# A helical minibinder on a glutaredoxin family protein

The starting design is a 90-residue minibinder that lays its third and fourth helices against a glutaredoxin family protein from an Actinomycetes bacterium. All structures and outcomes here come from computation, not measurement.

Target sequence: MRVVSLYVGRDCHLCDIARSALGRLAEQERFVIDEIDITAVPALEAVYREWIPVVEVDRERISVYRVEEEPLLAHLRKAPLGDVTMSADPRSL

Starting binder: SSRDAILRSIKEGMLKQLEGDPAARAAIAEALKNHEGMSLEQAKEAKVTIVRIVRKHFKSPKLKELKKLFDDWLLVVFEEDDREKARAAQ

On helix 3, binder Lys44 and Lys47 rest against target Tyr65, while Val48, Val51 and Arg52 gather around target Glu50. On helix 4, binder Asp71 and Leu75 meet target Leu14, Phe78 lies against target Tyr65 and Arg66, and Asp81 and Asp82 pair with that arginine.

Each round mutates the incumbent, the best binder so far, and is compared with it.

## Around target Leu14, Glu50 and Tyr65

Q: What does Asp71Met do on helix 4?

A: The predicted effect is strongly negative. Asp71 sits against target Leu14, which might seem to invite a greasy neighbor, yet methionine leaves no reliable pose. The site may prefer a short or acidic side chain.

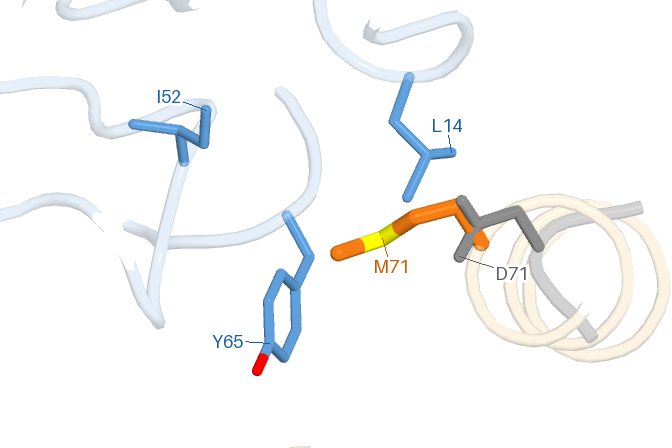
Asp71Met near target Leu14, Ile52 and Tyr65, with the old side chain gray, the new one orange and target residues blue. Throughout, dashed lines are the polar contacts of just the one model drawn; some don't hold up in repeat predictions, and the text doesn't count them.

Q: How does Val48Leu fare on helix 3?

A: It scores far below the incumbent. Leucine touches target Glu50 and Trp51 just as valine does, so the contacts leave the drop unexplained, though the extra bulk may fit poorly.

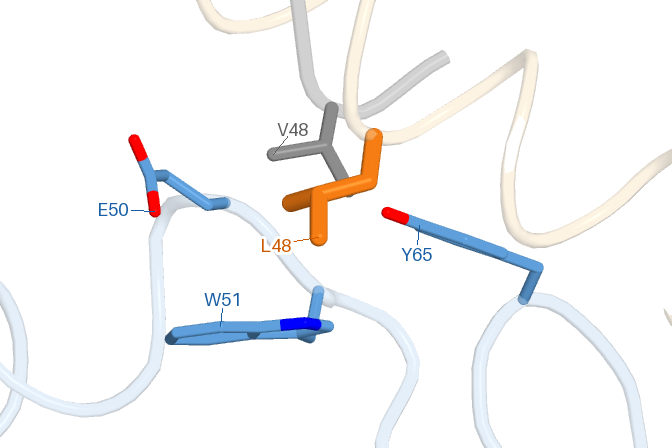
Val48Leu beside target Glu50, Trp51 and Tyr65.

Q: What comes of Lys44Ala/Lys47Phe/Arg55Tyr?

A: The predicted effect is sharply negative, with no dependable pose. Both lysines lie on target Tyr65, Lys44 also pairs with target Glu68, and Arg55 leans on target Arg49. Removing these positive charges may hurt near the target's glutamates, but no single mutation can be blamed.

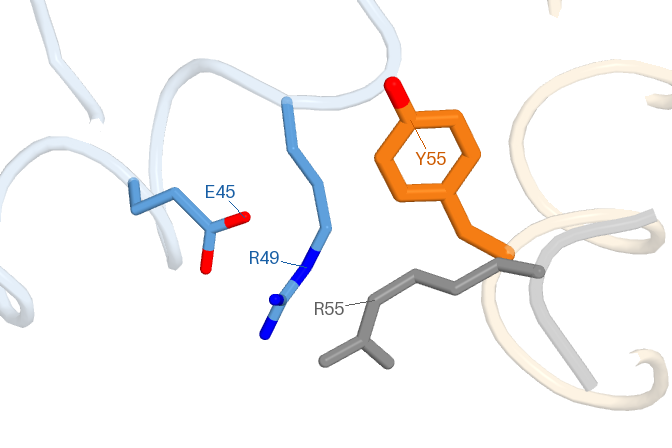
Arg55Tyr, overlaid on the earlier pose, near target Glu45 and Arg49.

Q: And Ala46Leu/Lys47His/Arg83Glu?

A: This variant scores above the incumbent and replaces it, carrying all three mutations forward. Where Lys47 touches only target Tyr65, His47 hydrogen-bonds to that tyrosine and also reaches target Leu14. A compact, polar ring plausibly suits a spot offering both packing and a bonding partner.

Binder Lys64 gains a salt bridge to target Asp11 and Leu75 reaches target Arg66, while Lys44 loses its bridge to target Glu68. Positions 46 and 83 make no lasting target contact, but the credit still belongs to the set.

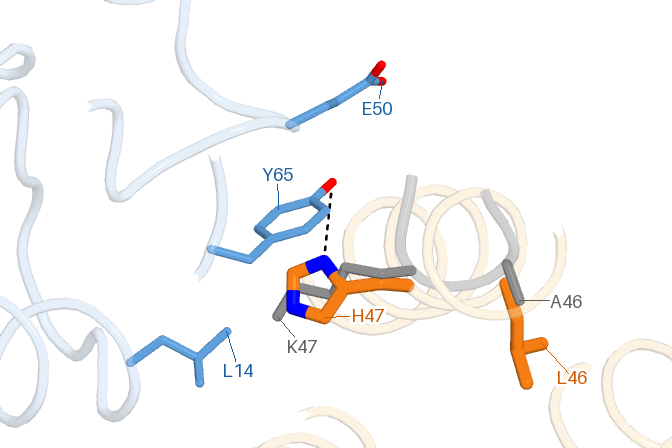
Lys47His and Ala46Leu with target Leu14, Glu50 and Tyr65.

## Helix 4 and the binder's periphery

Q: What happens with Lys68Arg/Asp71His/Asp82Glu?

A: It lands far below the incumbent and has no convincing pose. The original residues meet target His13, Leu14 and Arg66, respectively. Two swaps preserve charge, which makes the lost acid at 71 a suspect, though an untested one here.

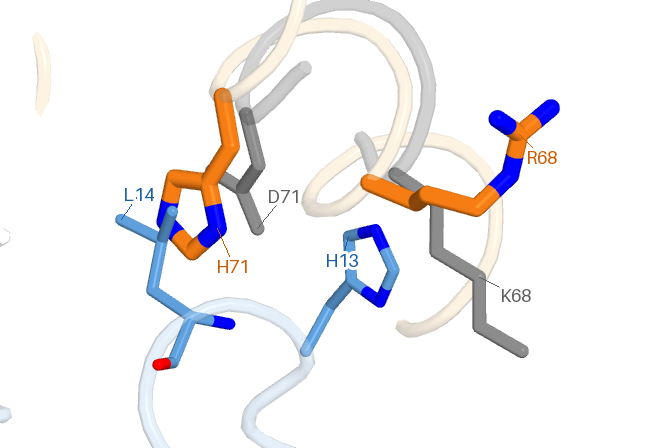
Asp71His and Lys68Arg, overlaid on the earlier pose, by target His13 and Leu14.

Q: Where does Phe78Leu land?

A: Below the incumbent. Leucine still lies against target Tyr65 and Arg66 and adds a backbone hydrogen bond with the latter, but the binder shifts. Despite new salt bridges from Lys44 and Asp81, His47 leaves target Leu14, Val48 leaves target Glu50 and Lys68 leaves target His13. A broad aromatic ring may hold the helices in register better.

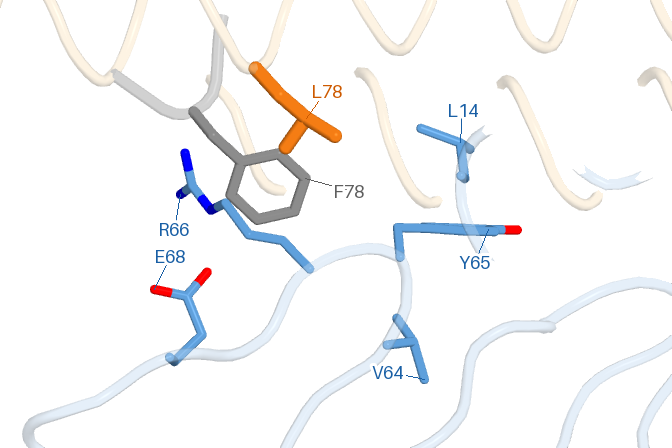
Phe78Leu among target Leu14, Val64, Tyr65, Arg66 and Glu68.

Q: What is the effect of Ala23Glu on helix 2?

A: The predicted effect is positive, and Glu23 joins the incumbent. Neither residue keeps in contact with the target, so the interface offers no direct explanation. A change in the binder's overall charge or folding is possible.

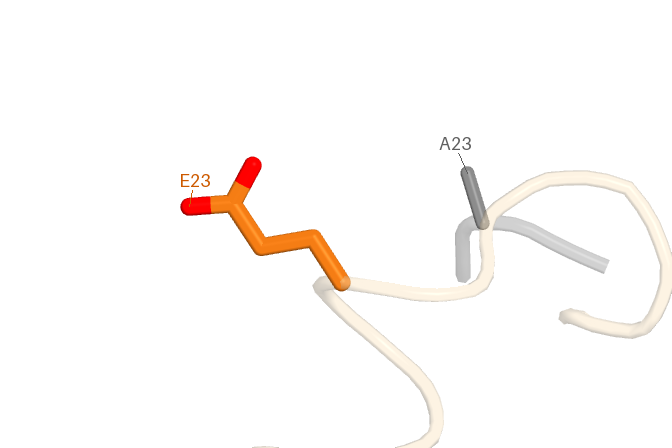
Ala23Glu, with the old binder overlaid on the new pose and no target residue near enough to draw.

Q: How about Arg55Met/Asp71Leu/Glu79Arg?

A: The predicted effect is heavily negative, and the pose becomes uncertain. In the current incumbent, Arg55 forms a salt bridge with target Glu45, and Asp71 nestles against target His13 and Leu14, hydrogen-bonding to the leucine's backbone. Glu79 only grazes target Arg66. Hydrophobic side chains cannot supply those polar bonds, and Arg79 could repel the target arginine.

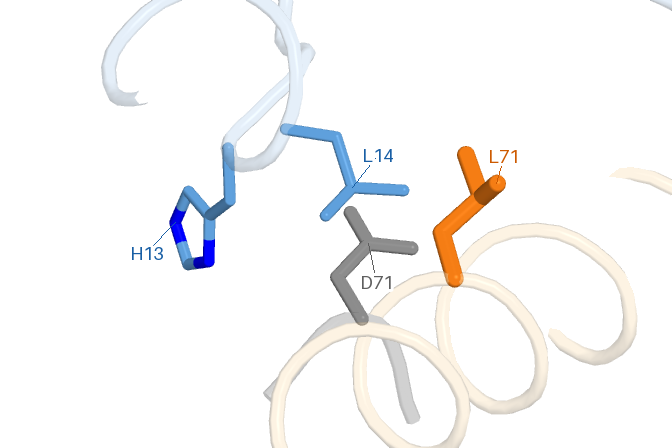
Asp71Leu next to target His13 and Leu14.

## The target's His13 to Ile17 stretch and its neighbors

Q: What does Arg52Lys/Lys64Asn/Leu75Glu bring?

A: It scores well below the incumbent. Lys52 still touches target Glu50 but lacks arginine's salt bridge, and Asn64 gives up the bridge to target Asp11. Leu75 spans target Leu14, Ile17 and Arg66, whereas Glu75 keeps only Ile17. A charge on that greasy patch is probably costly, though each change may contribute.

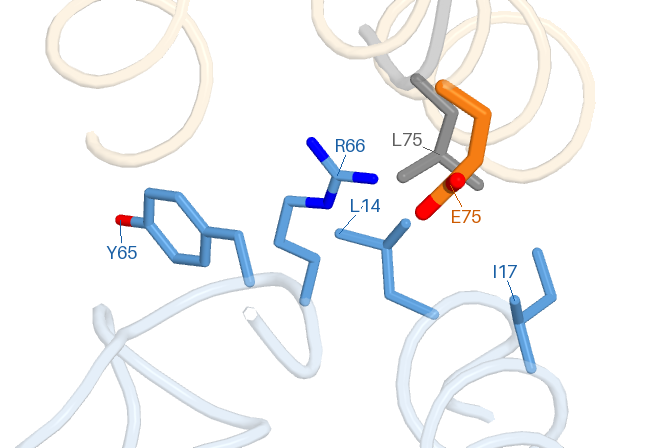
Leu75Glu with target Leu14, Ile17, Tyr65 and Arg66.

Q: How does His47Lys/Thr49Leu/Leu69Arg compare?

A: It falls far below the incumbent, with no trustworthy pose. Restoring lysine removes the ring that links target Leu14 and Tyr65. Binder positions 49 and 69 have no regular target contact, but their mutations could disturb the fold, so this is no clean test of His47.

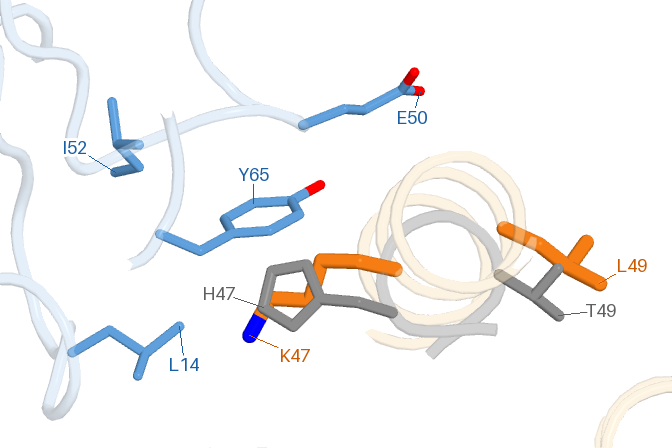
His47Lys and Thr49Leu, overlaid on the earlier pose, near target Leu14, Glu50, Ile52 and Tyr65.

Q: What follows from Asp72His on helix 4?

A: A large negative predicted effect. Asp72 hydrogen-bonds to target His13, while histidine makes no stable contact. Binder Lys68 and Asp71 also come off His13, and Leu75 off target Arg66. The small carboxylate appears to anchor this stretch of helix.

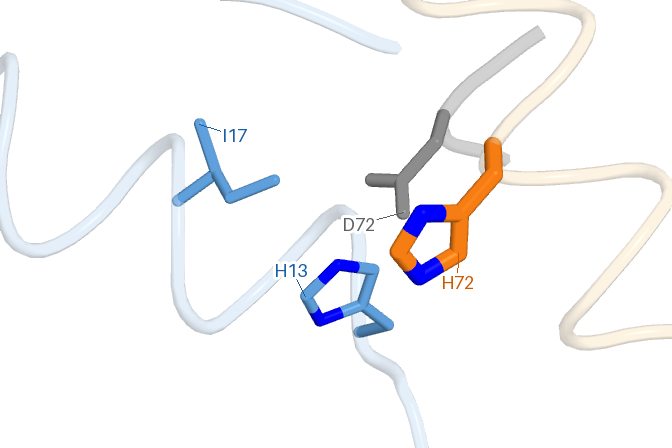
Asp72His beside target His13 and Ile17.

Q: What about Val51Ser/Asp71Glu/Phe78Tyr?

A: The predicted effect is about neutral, and the incumbent stays. Ser51 lets go of target Glu50, and Glu71 keeps its place on target His13 and Leu14 without the backbone bond. Tyr78 preserves the aromatic packing and adds a hydrogen bond to the backbone of target Val64. Binder Arg55 switches its salt bridge from target Glu45 to Glu50. Gains and losses may cancel.

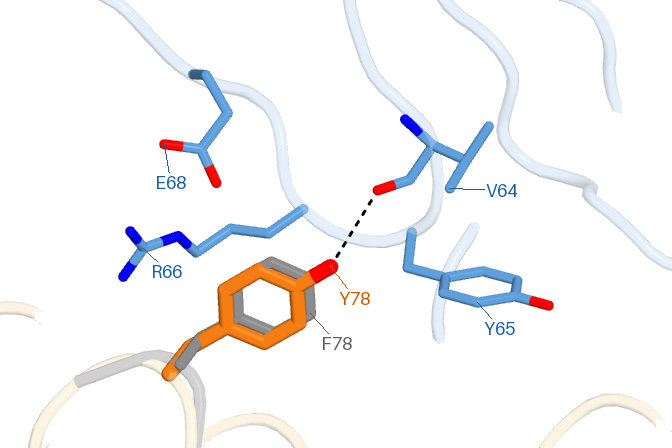
Phe78Tyr with target Val64, Tyr65, Arg66 and Glu68.

## Along the target's Glu50 loop and Tyr65

Q: How does Val51Met do on helix 3?

A: It scores far below the incumbent. Valine sits against target Glu50, which methionine only brushes. The binder moves, parting His47 from target Leu14, Val48 from target Glu50 and Arg55 from target Glu45. Since serine is tolerated here in combination, length may be the problem.

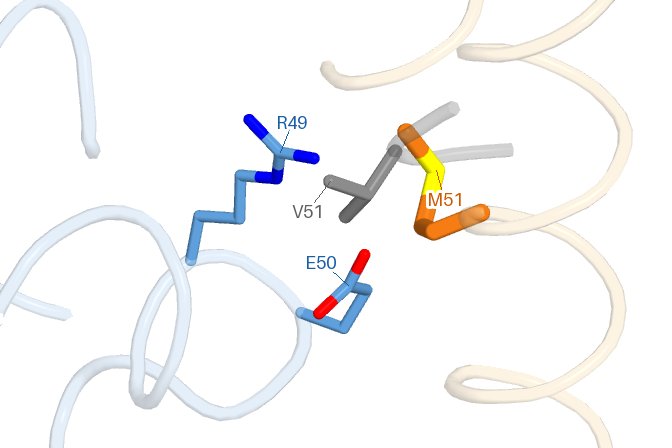
Val51Met near target Arg49 and Glu50.

Q: What is the result of His47Val/Lys68Asn/Asp71Thr?

A: The predicted effect is strongly negative. Val47 keeps target Tyr65 but loses the hydrogen bond and the reach to target Leu14. Asn68 leaves target His13, and Thr71 packs without aspartate's backbone bond. The pose slides, trading some salt bridges for others, which apparently cannot make up for these losses.

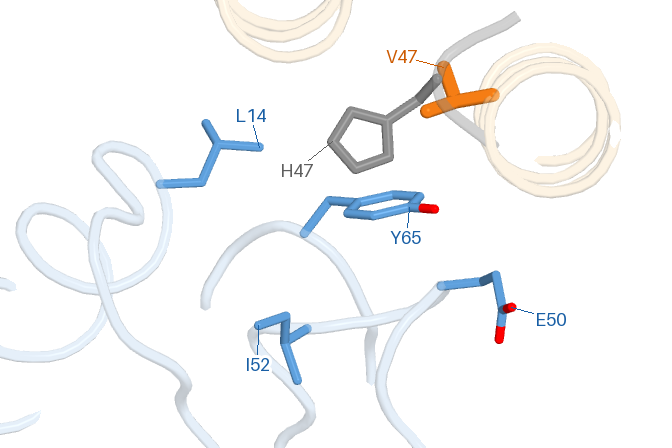
His47Val with target Leu14, Glu50, Ile52 and Tyr65.

Q: And His47Tyr/Arg52Asn/Leu74Trp?

A: This set scores far below the incumbent and yields no credible pose. His47 and Leu74 both touch target Tyr65, so enlarging both may crowd it. Asparagine also lacks the charge that Arg52 offers target Glu50.

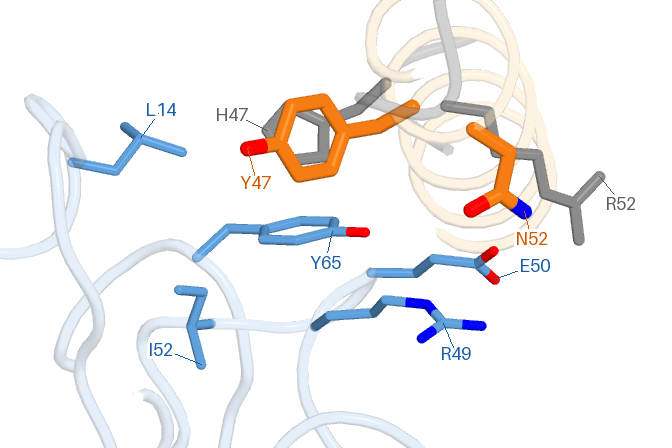
His47Tyr and Arg52Asn, overlaid on the earlier pose, near target Leu14, Arg49, Glu50, Ile52 and Tyr65.

Q: Where does Arg55Phe/Asp72Asn/Phe78Gln end up?

A: Far below the incumbent, without a settled pose. It removes the charge facing target Glu45, neutralizes the partner of target His13 and takes the ring off target Tyr65 and Arg66. Any of these could matter.

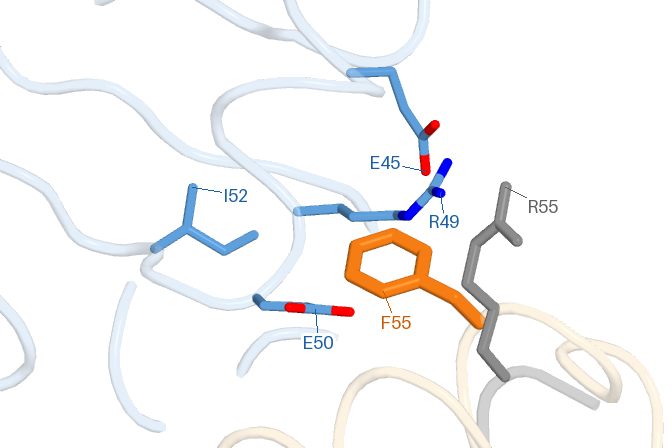
Arg55Phe, overlaid on the earlier pose, by target Glu45, Arg49, Glu50 and Ile52.

Q: What does Lys44Arg/Arg55Ser/Leu75Val change?

A: The predicted effect is steeply negative, and no reliable pose emerges. Arg44 keeps the charge beside target Tyr65, but serine cannot form Arg55's salt bridge, and valine may be too short to span target Leu14, Ile17 and Arg66.

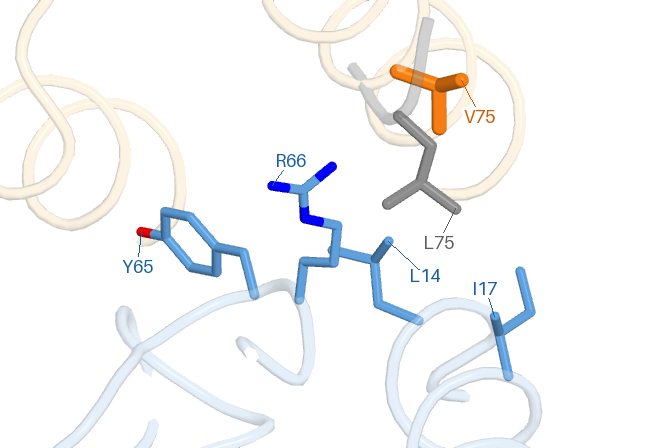
Leu75Val, overlaid on the earlier pose, with target Leu14, Ile17, Tyr65 and Arg66.

Q: How does Lys44His turn out on helix 3?

A: It scores far below the incumbent. Lysine touches only target Tyr65, while histidine adds target Glu50 and Trp51, hydrogen-bonding to the tryptophan. But the binder shifts, and His47, Val48 and Arg52 lose their packing against target Leu14, Trp51 and Glu50, respectively. The local gain seems to come at the expense of the wider fit.

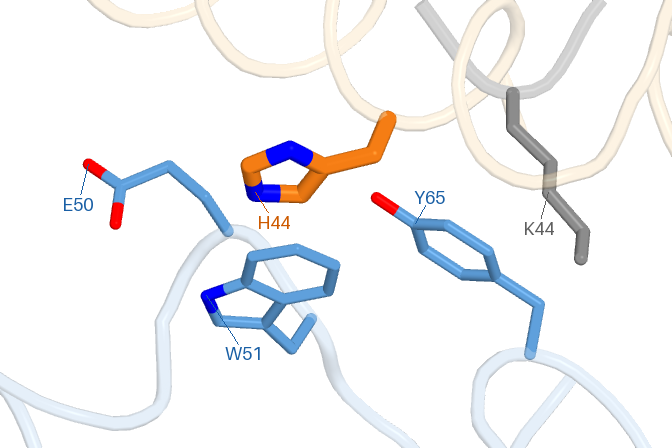
Lys44His beside target Glu50, Trp51 and Tyr65.

## What this target wants

The best design carries Ala23Glu/Ala46Leu/Lys47His/Arg83Glu. It scores far above the start, and its modelled interface is confident.

Final binder: SSRDAILRSIKEGMLKQLEGDPEARAAIAEALKNHEGMSLEQAKELHVTIVRIVRKHFKSPKLKELKKLFDDWLLVVFEEDDEEKARAAQ

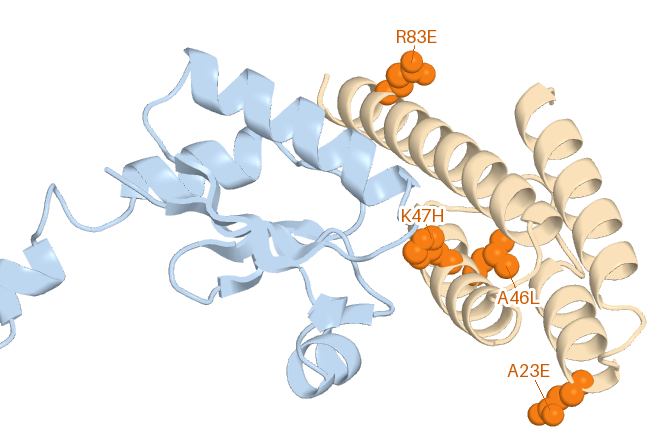
The final complex, with the target pale blue, the binder pale orange and side chains that differ from the start as orange spheres.

On binder helix 3, the predictions favor lysine at 44 against target Tyr65, histidine at 47 linking target Leu14 and Tyr65, and compact valines at 48 and 51 along the target's Glu50 loop. Arginines at 52 and 55 meet target Glu50 and Glu45, although these, like His47, are only tested in combinations.

On helix 4, they favor acids at 71 and 72 by target His13 and Leu14, and an aromatic ring at 78 over target Tyr65 and Arg66. Grouped mutations more tentatively support leucine at 75 on target Leu14 and Ile17, and lysine at 64 opposite target Asp11. Away from the interface, glutamate is favored at binder position 23.

The changes to avoid, by these predictions, are longer side chains at 48 and 51, loss of the acid at 71 or 72, and new contacts that pull the two helices out of position.